# A nanobody against the KH domain of KhpB

A methionine sits in a helix of the KH domain of KhpB, an RNA-binding protein from Streptococcus pneumoniae. That helix, a neighbouring strand and several acidic side chains made up most of the site addressed by this 119-residue nanobody (VHH).

Target sequence: EQVATEVMAYVQTIIDDMDVEATLSNDYNRRSINLQIDTNEPGRIIGYHGKVLKALQLLAQNYLYNRYSRTFYVTINV

Starting nanobody: QVQLVESGGGLVQAGGSLRLSCGASGTSFKVILMGWYRQASGKQRELVASIIYSGYTKYADSVKGRFTISRDNAKNTVYLQMNSLKPEDTAVYYCKATFPERGRTYHYWGQGTQVTVSS

Modelled complex:
């Protein structure tokens, strides 16, 4: 729960820096974390051929990898 | 009802310092993300600095090395120490706080505080 909330906050900081209004929600099971992004501007989060979303998912995964010795898996949906 | 109270703005000469504070009240939920944004006249609002409750910080490139964000999680309060101020730092500074409720983020904004840096 704490790990899911932390990575949600981290992803929220990135989305805020992009100046996109979004609400995030999380769901988790053991070490799998799902983040849902709800926004009126989904194209800005997804980007051309999904490149922005792929980058966001990588950043979130790297954030957790660098903070915890255990492996957690983050999936981001829009 | 959640309220954000900003303080610390004002007029200062270039090279000077100001410390902004923003306290969140009206909720028992912890604030997971707090940040400062600014909007100069005729420009788009921009993120200045943010901090999540675990301590991770993010700064705009234009303020790195000059501004420091910090927070007191017990008081749900965020601070922005602004040093070596420049005329281009002149703007209305807004505090933003994000809470989780039932695993979903909710965002609240302060009313803004004016910072004016004279040359």
């Amino acid at each position: 729960e704490q790990v899911a909330t932390e990575v949600m906050a981290y992803v929220q900081t990135i989305i805020d820096d992009m100046d996109v209004e979004a609400t995030l929600s999380n769901d988790y099971n053991r070490r799998s974390i799902n983040l849902q992004i709800d926004t009126n501007e989904p194209g800005r989060i997804i980007g051309y051929h999904g490149k922005v979303l792929k980058a966001l998912q990588l950043l979130a995964q790297n954030y957790l990898y660098n903070r915890y010795s255990r492996t957690f898996y983050v999936t981001i949906n829009v | 009802q959640v309220q954000l109270v900003e303080s610390g703005g004002g007029l200062v000469q270039a090279g000077g310092s100001l410390r902004l504070s923003c306290g969140a009240s009206g909720t028992s939920f912890k604030v997971i993300l707090m940040g400062w944004y600014r909007q100069a006249s005729g420009k788009q609002r921009e993120l200045v600095a943010s901090i999540i409750y675990s301590g991770y910080t993010k700064y705009a490139d234009s303020v790195k090395g000059r501004f420091t964000i910090s927070r007191d999680n017990a008081k749900n309060t965020v601070y922005l120490q602004m040093n070596s101020l420049k005329p281009e730092d002149t703007a209305v500074y807004y505090c933003k706080a994000t809470f989780p409720e039932r695993g979903r983020t909710y965002h609240y904004w302060g009313q803004g505080t004016q910072v004016t840096v004279s040359s």

Every structure here was computed, and each gain, loss or tie is an estimate rather than a measurement. Numbering runs sequentially along each chain and follows no antibody scheme. Each mutant was built on the best design so far, called the reference, and compared with it.

In the starting model, CDR1 and CDR2 lay against the target helix spanning Thr5 to Asp17. CDR3 formed backbone hydrogen bonds with the target strand at Leu24 and Asn26.

## T105L

Thr105 in CDR3 touched the target's Met8 and Leu24, hydrogen-bonded to Gln12 and paired with the Leu24 backbone. With leucine there, predicted affinity rose, and the mutant became the reference.

Leu105 kept the backbone pairing, lay against Met8 and Gln12, and added a backbone hydrogen bond to the target's Thr23. Elsewhere, the binder's Pro100 reached Thr5 and its His107 bonded to Thr23, while Ser54 and Arg104 each lost a contact. A larger nonpolar side chain probably suited the surface around Met8 well enough to outweigh the lost bond to Gln12.

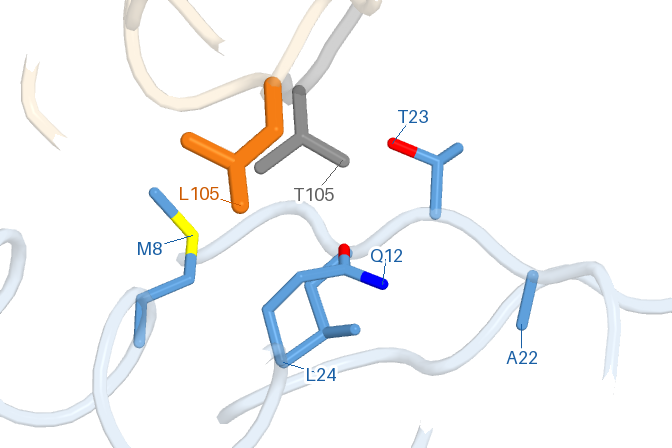
T105L beside target Met8, Gln12, Thr23 and Leu24, with the old side chain in gray, the new one in orange and target residues in blue. Dashes in these pictures mark polar contacts in a single prediction; the discussion ignores those that don't recur across predictions.

## R104E

Arg104 in CDR3 rested on the target's Ser25 and formed a salt bridge with Asp38. The glutamate mutant was predicted to be a far weaker binder than the reference and was dropped.

Glu104 still touched Ser25, and the binder's Leu105 gained contact with Leu24, but the salt bridge was gone. Reversing the charge likely replaced attraction to Asp38 with repulsion.

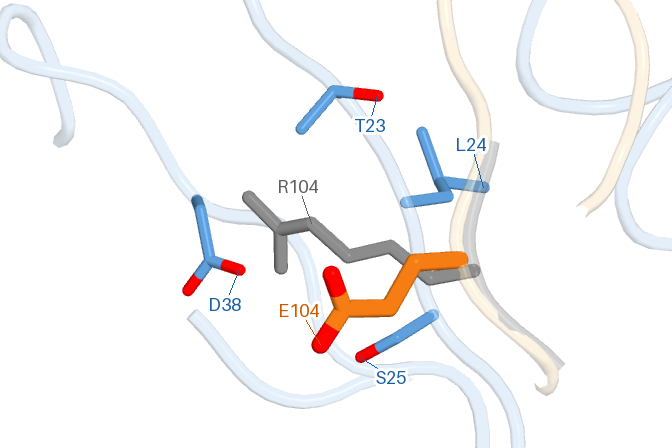
R104E with target Thr23, Leu24, Ser25 and Asp38.

## K58R

Lys58 in CDR2 lay against Thr13 and Asp17 of the target helix. Introduced into this binder, arginine improved predicted binding and was carried forward.

Arg58 kept the Thr13 contact and formed a salt bridge with Asp17. Lysine had made that bridge in the starting model but not in the reference, so the broader guanidinium group may simply have held the carboxylate more reliably.

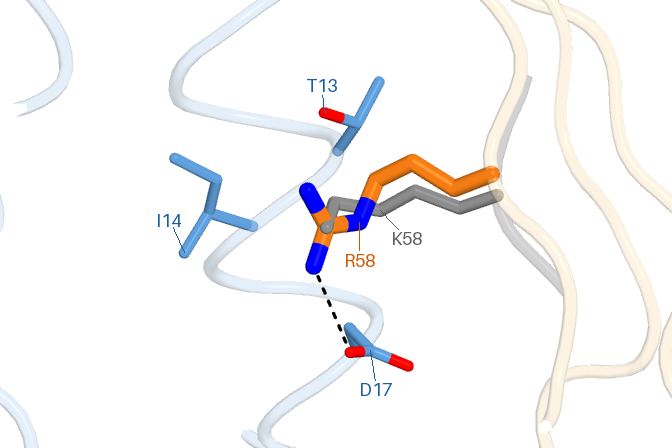
K58R with target Thr13, Ile14 and Asp17.

## I32Y/S54D

Ile32 in CDR1 sat against the target's Thr5 and Ala9, while Ser54 in CDR2 only grazed Glu6, Tyr63 and Arg67. As far as predicted binding went, the pair was strongly detrimental, and the reference stood.

Tyr32 touched only Thr5, and Asp54 stayed at the fringe of Tyr63 and Arg67. The binder's Ile52 shifted from Ala9 to Thr13, and His107 lost its bond to Thr23. The ring may have been too bulky for the helix face, or the aspartate may have been repelled by Glu6. Neither edit was tested alone.

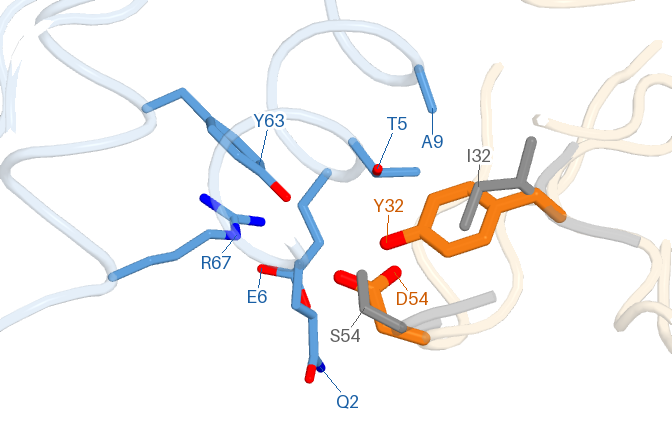
I32Y/S54D with target Thr5, Glu6, Ala9, Tyr63 and Arg67.

## L33I/K96S

Leu33 in CDR1 covered the target's Gln12 and Thr13, and Lys96 in CDR3 formed a salt bridge with Asp16. Together the edits left the nanobody a much weaker binder in the prediction, and they were discarded.

Ile33 kept both contacts and added Ala9, but Ser96 made no lasting contact. The binder also lost the hydrogen bond from framework Tyr37 to Asp16, the Pro100 contact with Thr5 and the Leu105 bond to Thr23, though Arg104 regained Thr23. Leaving Asp16 without either partner was a plausible cause, but the altered shape at position 33 could also have contributed.

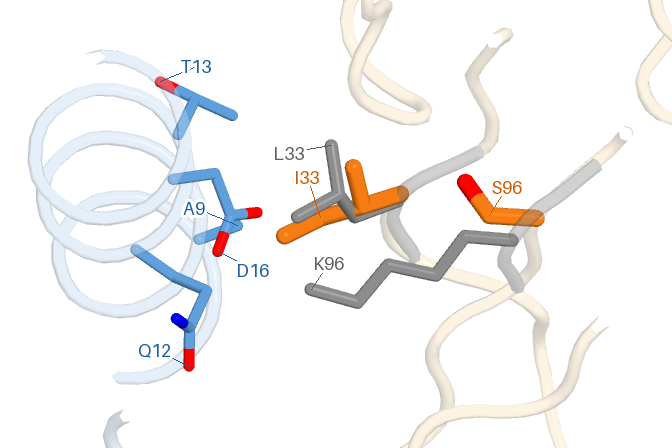
L33I/K96S with target Ala9, Gln12, Thr13 and Asp16.

## S54G/Y56R

Both edits fell in CDR2, where Ser54 lightly brushed the target's Glu6, Tyr63 and Arg67, and Tyr56 leaned on Tyr10. This mutant's binding was assessed as far weaker than that of the reference in the prediction, so it was not kept.

The model could not place the nanobody reliably, leaving no new contacts to read. Losing the aromatic contact with Tyr10 or loosening the loop with glycine might each have mattered.

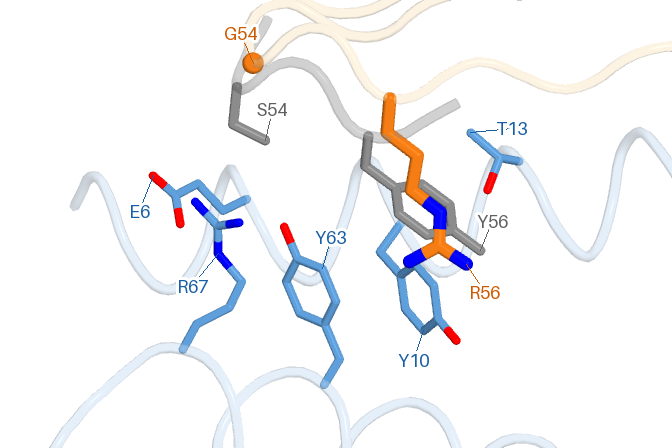
S54G/Y56R with target Glu6, Tyr10, Tyr63 and Arg67.

## L33T

This edit changed only Leu33, the CDR1 residue lying over the target's Gln12 and Thr13. Predicted affinity fell sharply, and leucine was retained.

No dependable binding arrangement emerged. Threonine is shorter and more polar than leucine and, like isoleucine, branches close to the backbone. Both mutants at this position were consistent with a preference for leucine's shape, which also meant the earlier L33I/K96S loss could not be assigned to the lysine edit alone.

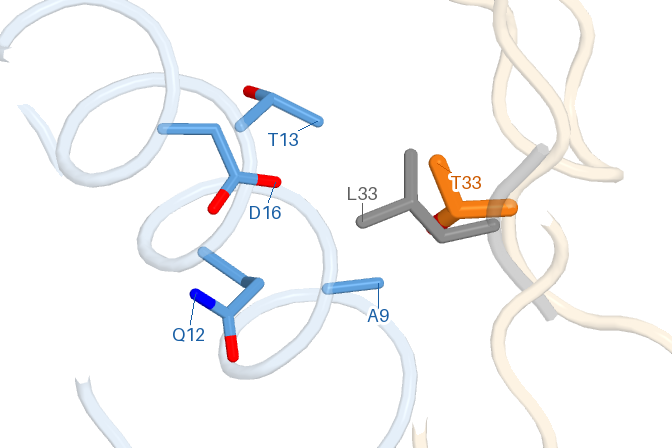
L33T with target Ala9, Gln12, Thr13 and Asp16.

## P100Y

Pro100 in CDR3 touched only the target's Thr5. The tyrosine mutant was predicted to be a stronger binder and became the reference.

Tyr100 lay against Glu1, Thr5 and Met8 and hydrogen-bonded to Glu1 and Asn26. Tyrosine probably suited this spot because its ring could cover nonpolar surface on the helix while the residue also found polar partners, linking the start of the target chain to the strand.

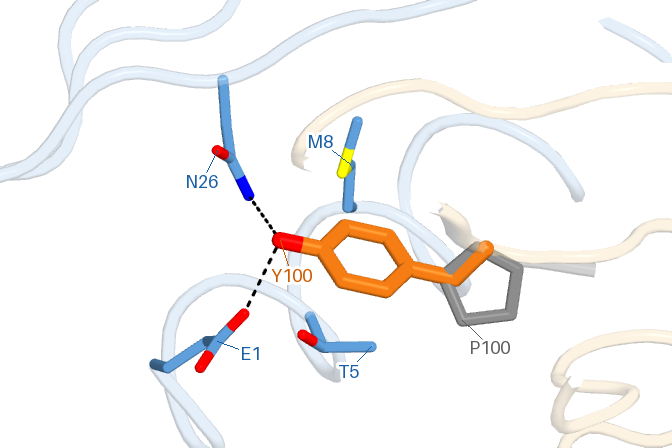
P100Y with target Glu1, Thr5, Met8 and Asn26.

## I32V/G103R

Ile32 contacted the target's Thr5 and Ala9, and Gly103 in CDR3 made a backbone-to-backbone hydrogen bond with Asn26. Introduced together, the edits were an improvement for predicted binding, and both were carried forward.

Val32 kept only the Ala9 contact. Arg103 preserved the backbone bond, laid its side chain along Asn26 and formed a salt bridge with the target's Asp27. That charge pair offered the more obvious explanation, although the valine's share was not isolated.

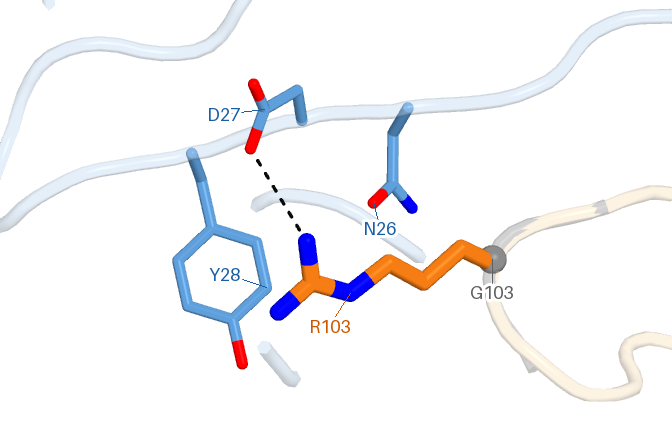
G103R with target Asn26, Asp27 and Tyr28.

## Y53F

Tyr53 in CDR2 rested on the target's Glu6 and hydrogen-bonded to the backbone of Gln2. For predicted binding, phenylalanine was about neutral, and the reference was unchanged.

Phe53 lacked the hydrogen bond but touched both Thr5 and Glu6, and the binder's Val32 also reached Thr5. Either the bond was worth little or the added contacts made up for it.

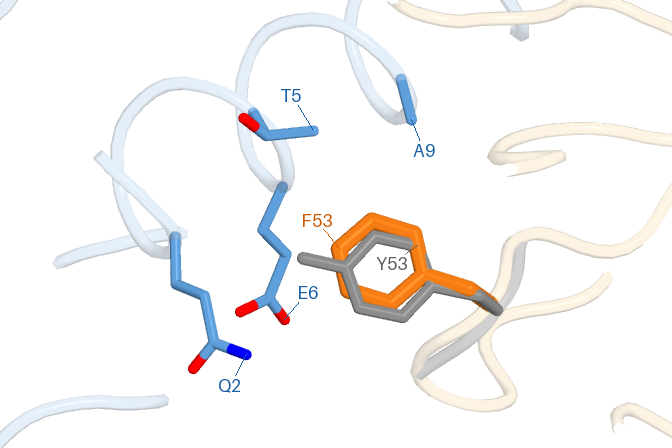
Y53F with target Gln2, Thr5, Glu6 and Ala9.

## S54T/E101R

In the current reference, Ser54 touched the target's Glu6 and hydrogen-bonded to both Glu6 and Tyr63. Glu101 in CDR3 had no stable partner on the target. The edits left the nanobody about as good a binder in the prediction and were not adopted.

Thr54 touched Glu6 without either hydrogen bond, and Arg101 found no steady partner. Unless the two effects cancelled, the serine's bonds mattered little, and extra positive charge did little without an acid to pair with.

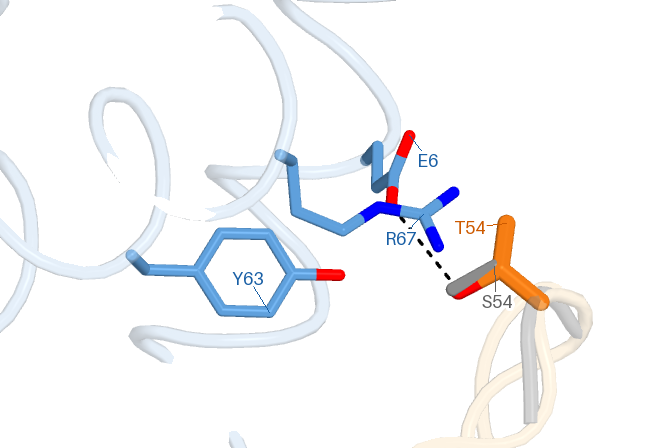
S54T with target Glu6, Tyr63 and Arg67.

## L105R

Leu105 sat among the target's Met8, Gln12 and Leu24, with backbone hydrogen bonds to Thr23 and Leu24. Predicted binding of the arginine mutant was far weaker than that of the reference, and the edit was rejected.

The complex could not be modelled with confidence. A long, charged side chain probably fitted badly into this largely nonpolar spot between helix and strand, which had accommodated threonine and favored leucine.

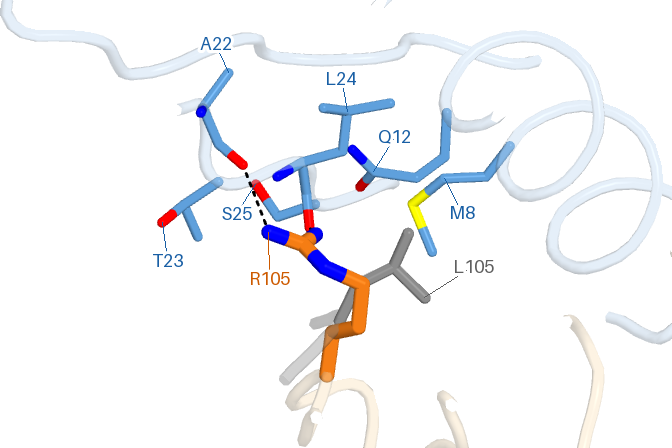
L105R with target Met8, Gln12, Thr23 and Leu24.

## K96D/R103F

Lys96 paired with the target's Asp16, while Arg103 paired with Asp27 and held Asn26 through its backbone and side chain. Predicted affinity dropped steeply for the double mutant, so both basic residues stayed.

No reliable complex was obtained. The edits removed the positive partner from two salt bridges and put a negative charge where it would be expected to face Asp16, any of which could have contributed.

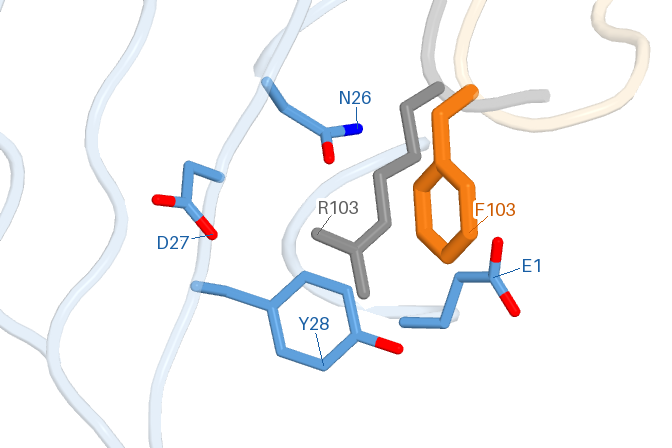
R103F, laid onto the earlier design's pose, with target Glu1, Asn26, Asp27 and Tyr28.

## K96I/R103G

The same two partners of the target's Asp16 and Asp27 were replaced, this time by isoleucine and the original glycine. The mutant was predicted to be a far weaker binder and was set aside.

Its placement on the target was again uncertain. Earlier references had been modelled well with Gly103, so suspicion fell mainly on the loss of Lys96. Every mutant lacking that lysine fared badly, but each also carried a second edit.

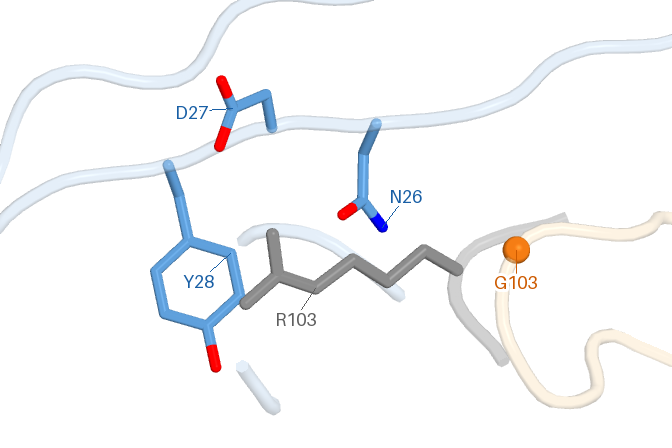
R103G, laid onto the earlier design's pose, with target Asn26, Asp27 and Tyr28.

## Y106H

Tyr106 in CDR3 made only glancing contact with the target's Thr23. Histidine was a roughly neutral change for predicted binding and was not carried forward.

His106 was just as marginal to Thr23. The side chain probably lay mostly outside the interface, although the residues on both sides of it engaged the target.

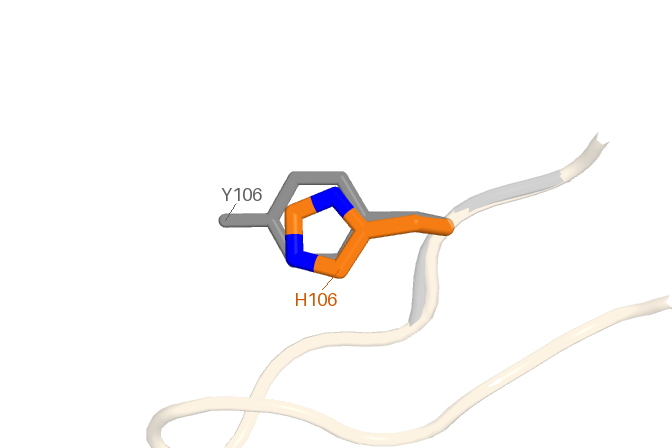
Y106H, with no target residue close enough to be drawn.

## Y53N

Tyr53, with its Glu6 contact and its bond to the target's Gln2 backbone, was replaced by a small polar residue. As far as predicted binding went, the edit was about neutral, and tyrosine stayed.

Asn53 made no persistent contact. The binder's Ser54 lost its bond to Glu6 and Tyr56 lost contact with Tyr63, while Ile52 gained Tyr10. The contacts did not readily explain the tie, but together with Y53F it suggested that position 53 contributed little.

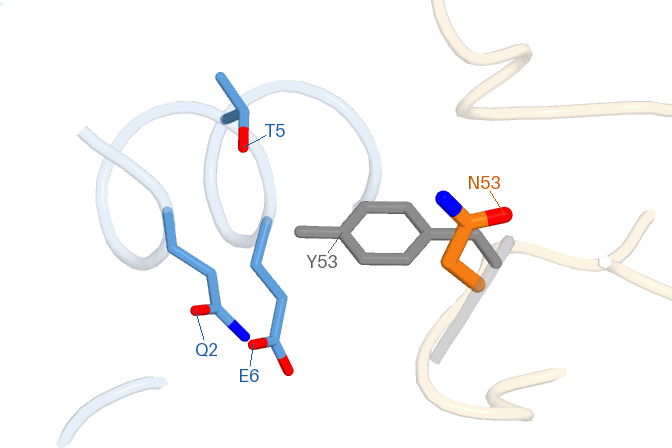
Y53N with target Gln2, Thr5 and Glu6.

## The resulting design

The best design overall carried I32V/K58R/P100Y/G103R/T105L. It was predicted to bind far better than the starting nanobody, and its interface was modelled with confidence.

Final nanobody: QVQLVESGGGLVQAGGSLRLSCGASGTSFKVVLMGWYRQASGKQRELVASIIYSGYTRYADSVKGRFTISRDNAKNTVYLQMNSLKPEDTAVYYCKATFYERRRLYHYWGQGTQVTVSS

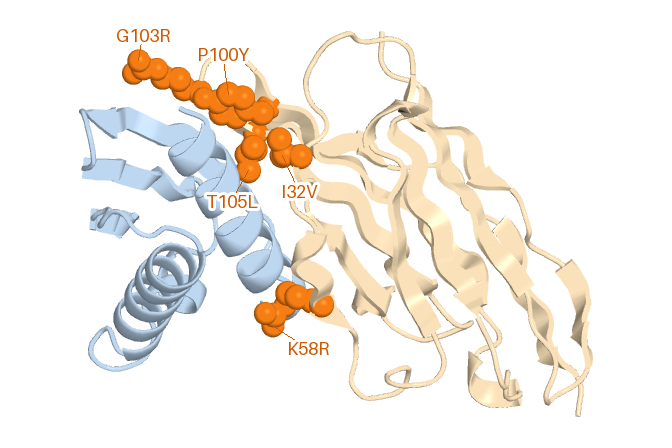
The whole final complex, with the target in pale blue, the binder in pale orange and side chains that differ from the start as orange spheres.

## What the target wants from a binder

The predictions favored basic side chains placed opposite particular target aspartates: Arg58 for Asp17, Arg104 for Asp38 and, on evidence from paired edits, Lys96 for Asp16 and Arg103 for Asp27. They also favored covering the target's Met8 with Leu105 and Tyr100, while CDR3 kept its backbone bonds to Leu24 and Asn26.

Along the helix, the models preferred leucine at binder position 33, over Gln12 and Thr13. Less certainly, they supported a compact aliphatic residue at 32 against Ala9 and tyrosine at 56 against Tyr10. Positions 53 and 106 tolerated the replacements tried, as did 54 and 101 in S54T/E101R.

The changes to avoid, by these predictions, were an acid at 104, arginine in the nonpolar spot at 105 and threonine at 33. Removing Lys96, putting a bulky ring at 32, replacing Tyr56, and aspartate or glycine at 54 also looked risky, though each was seen only alongside another edit.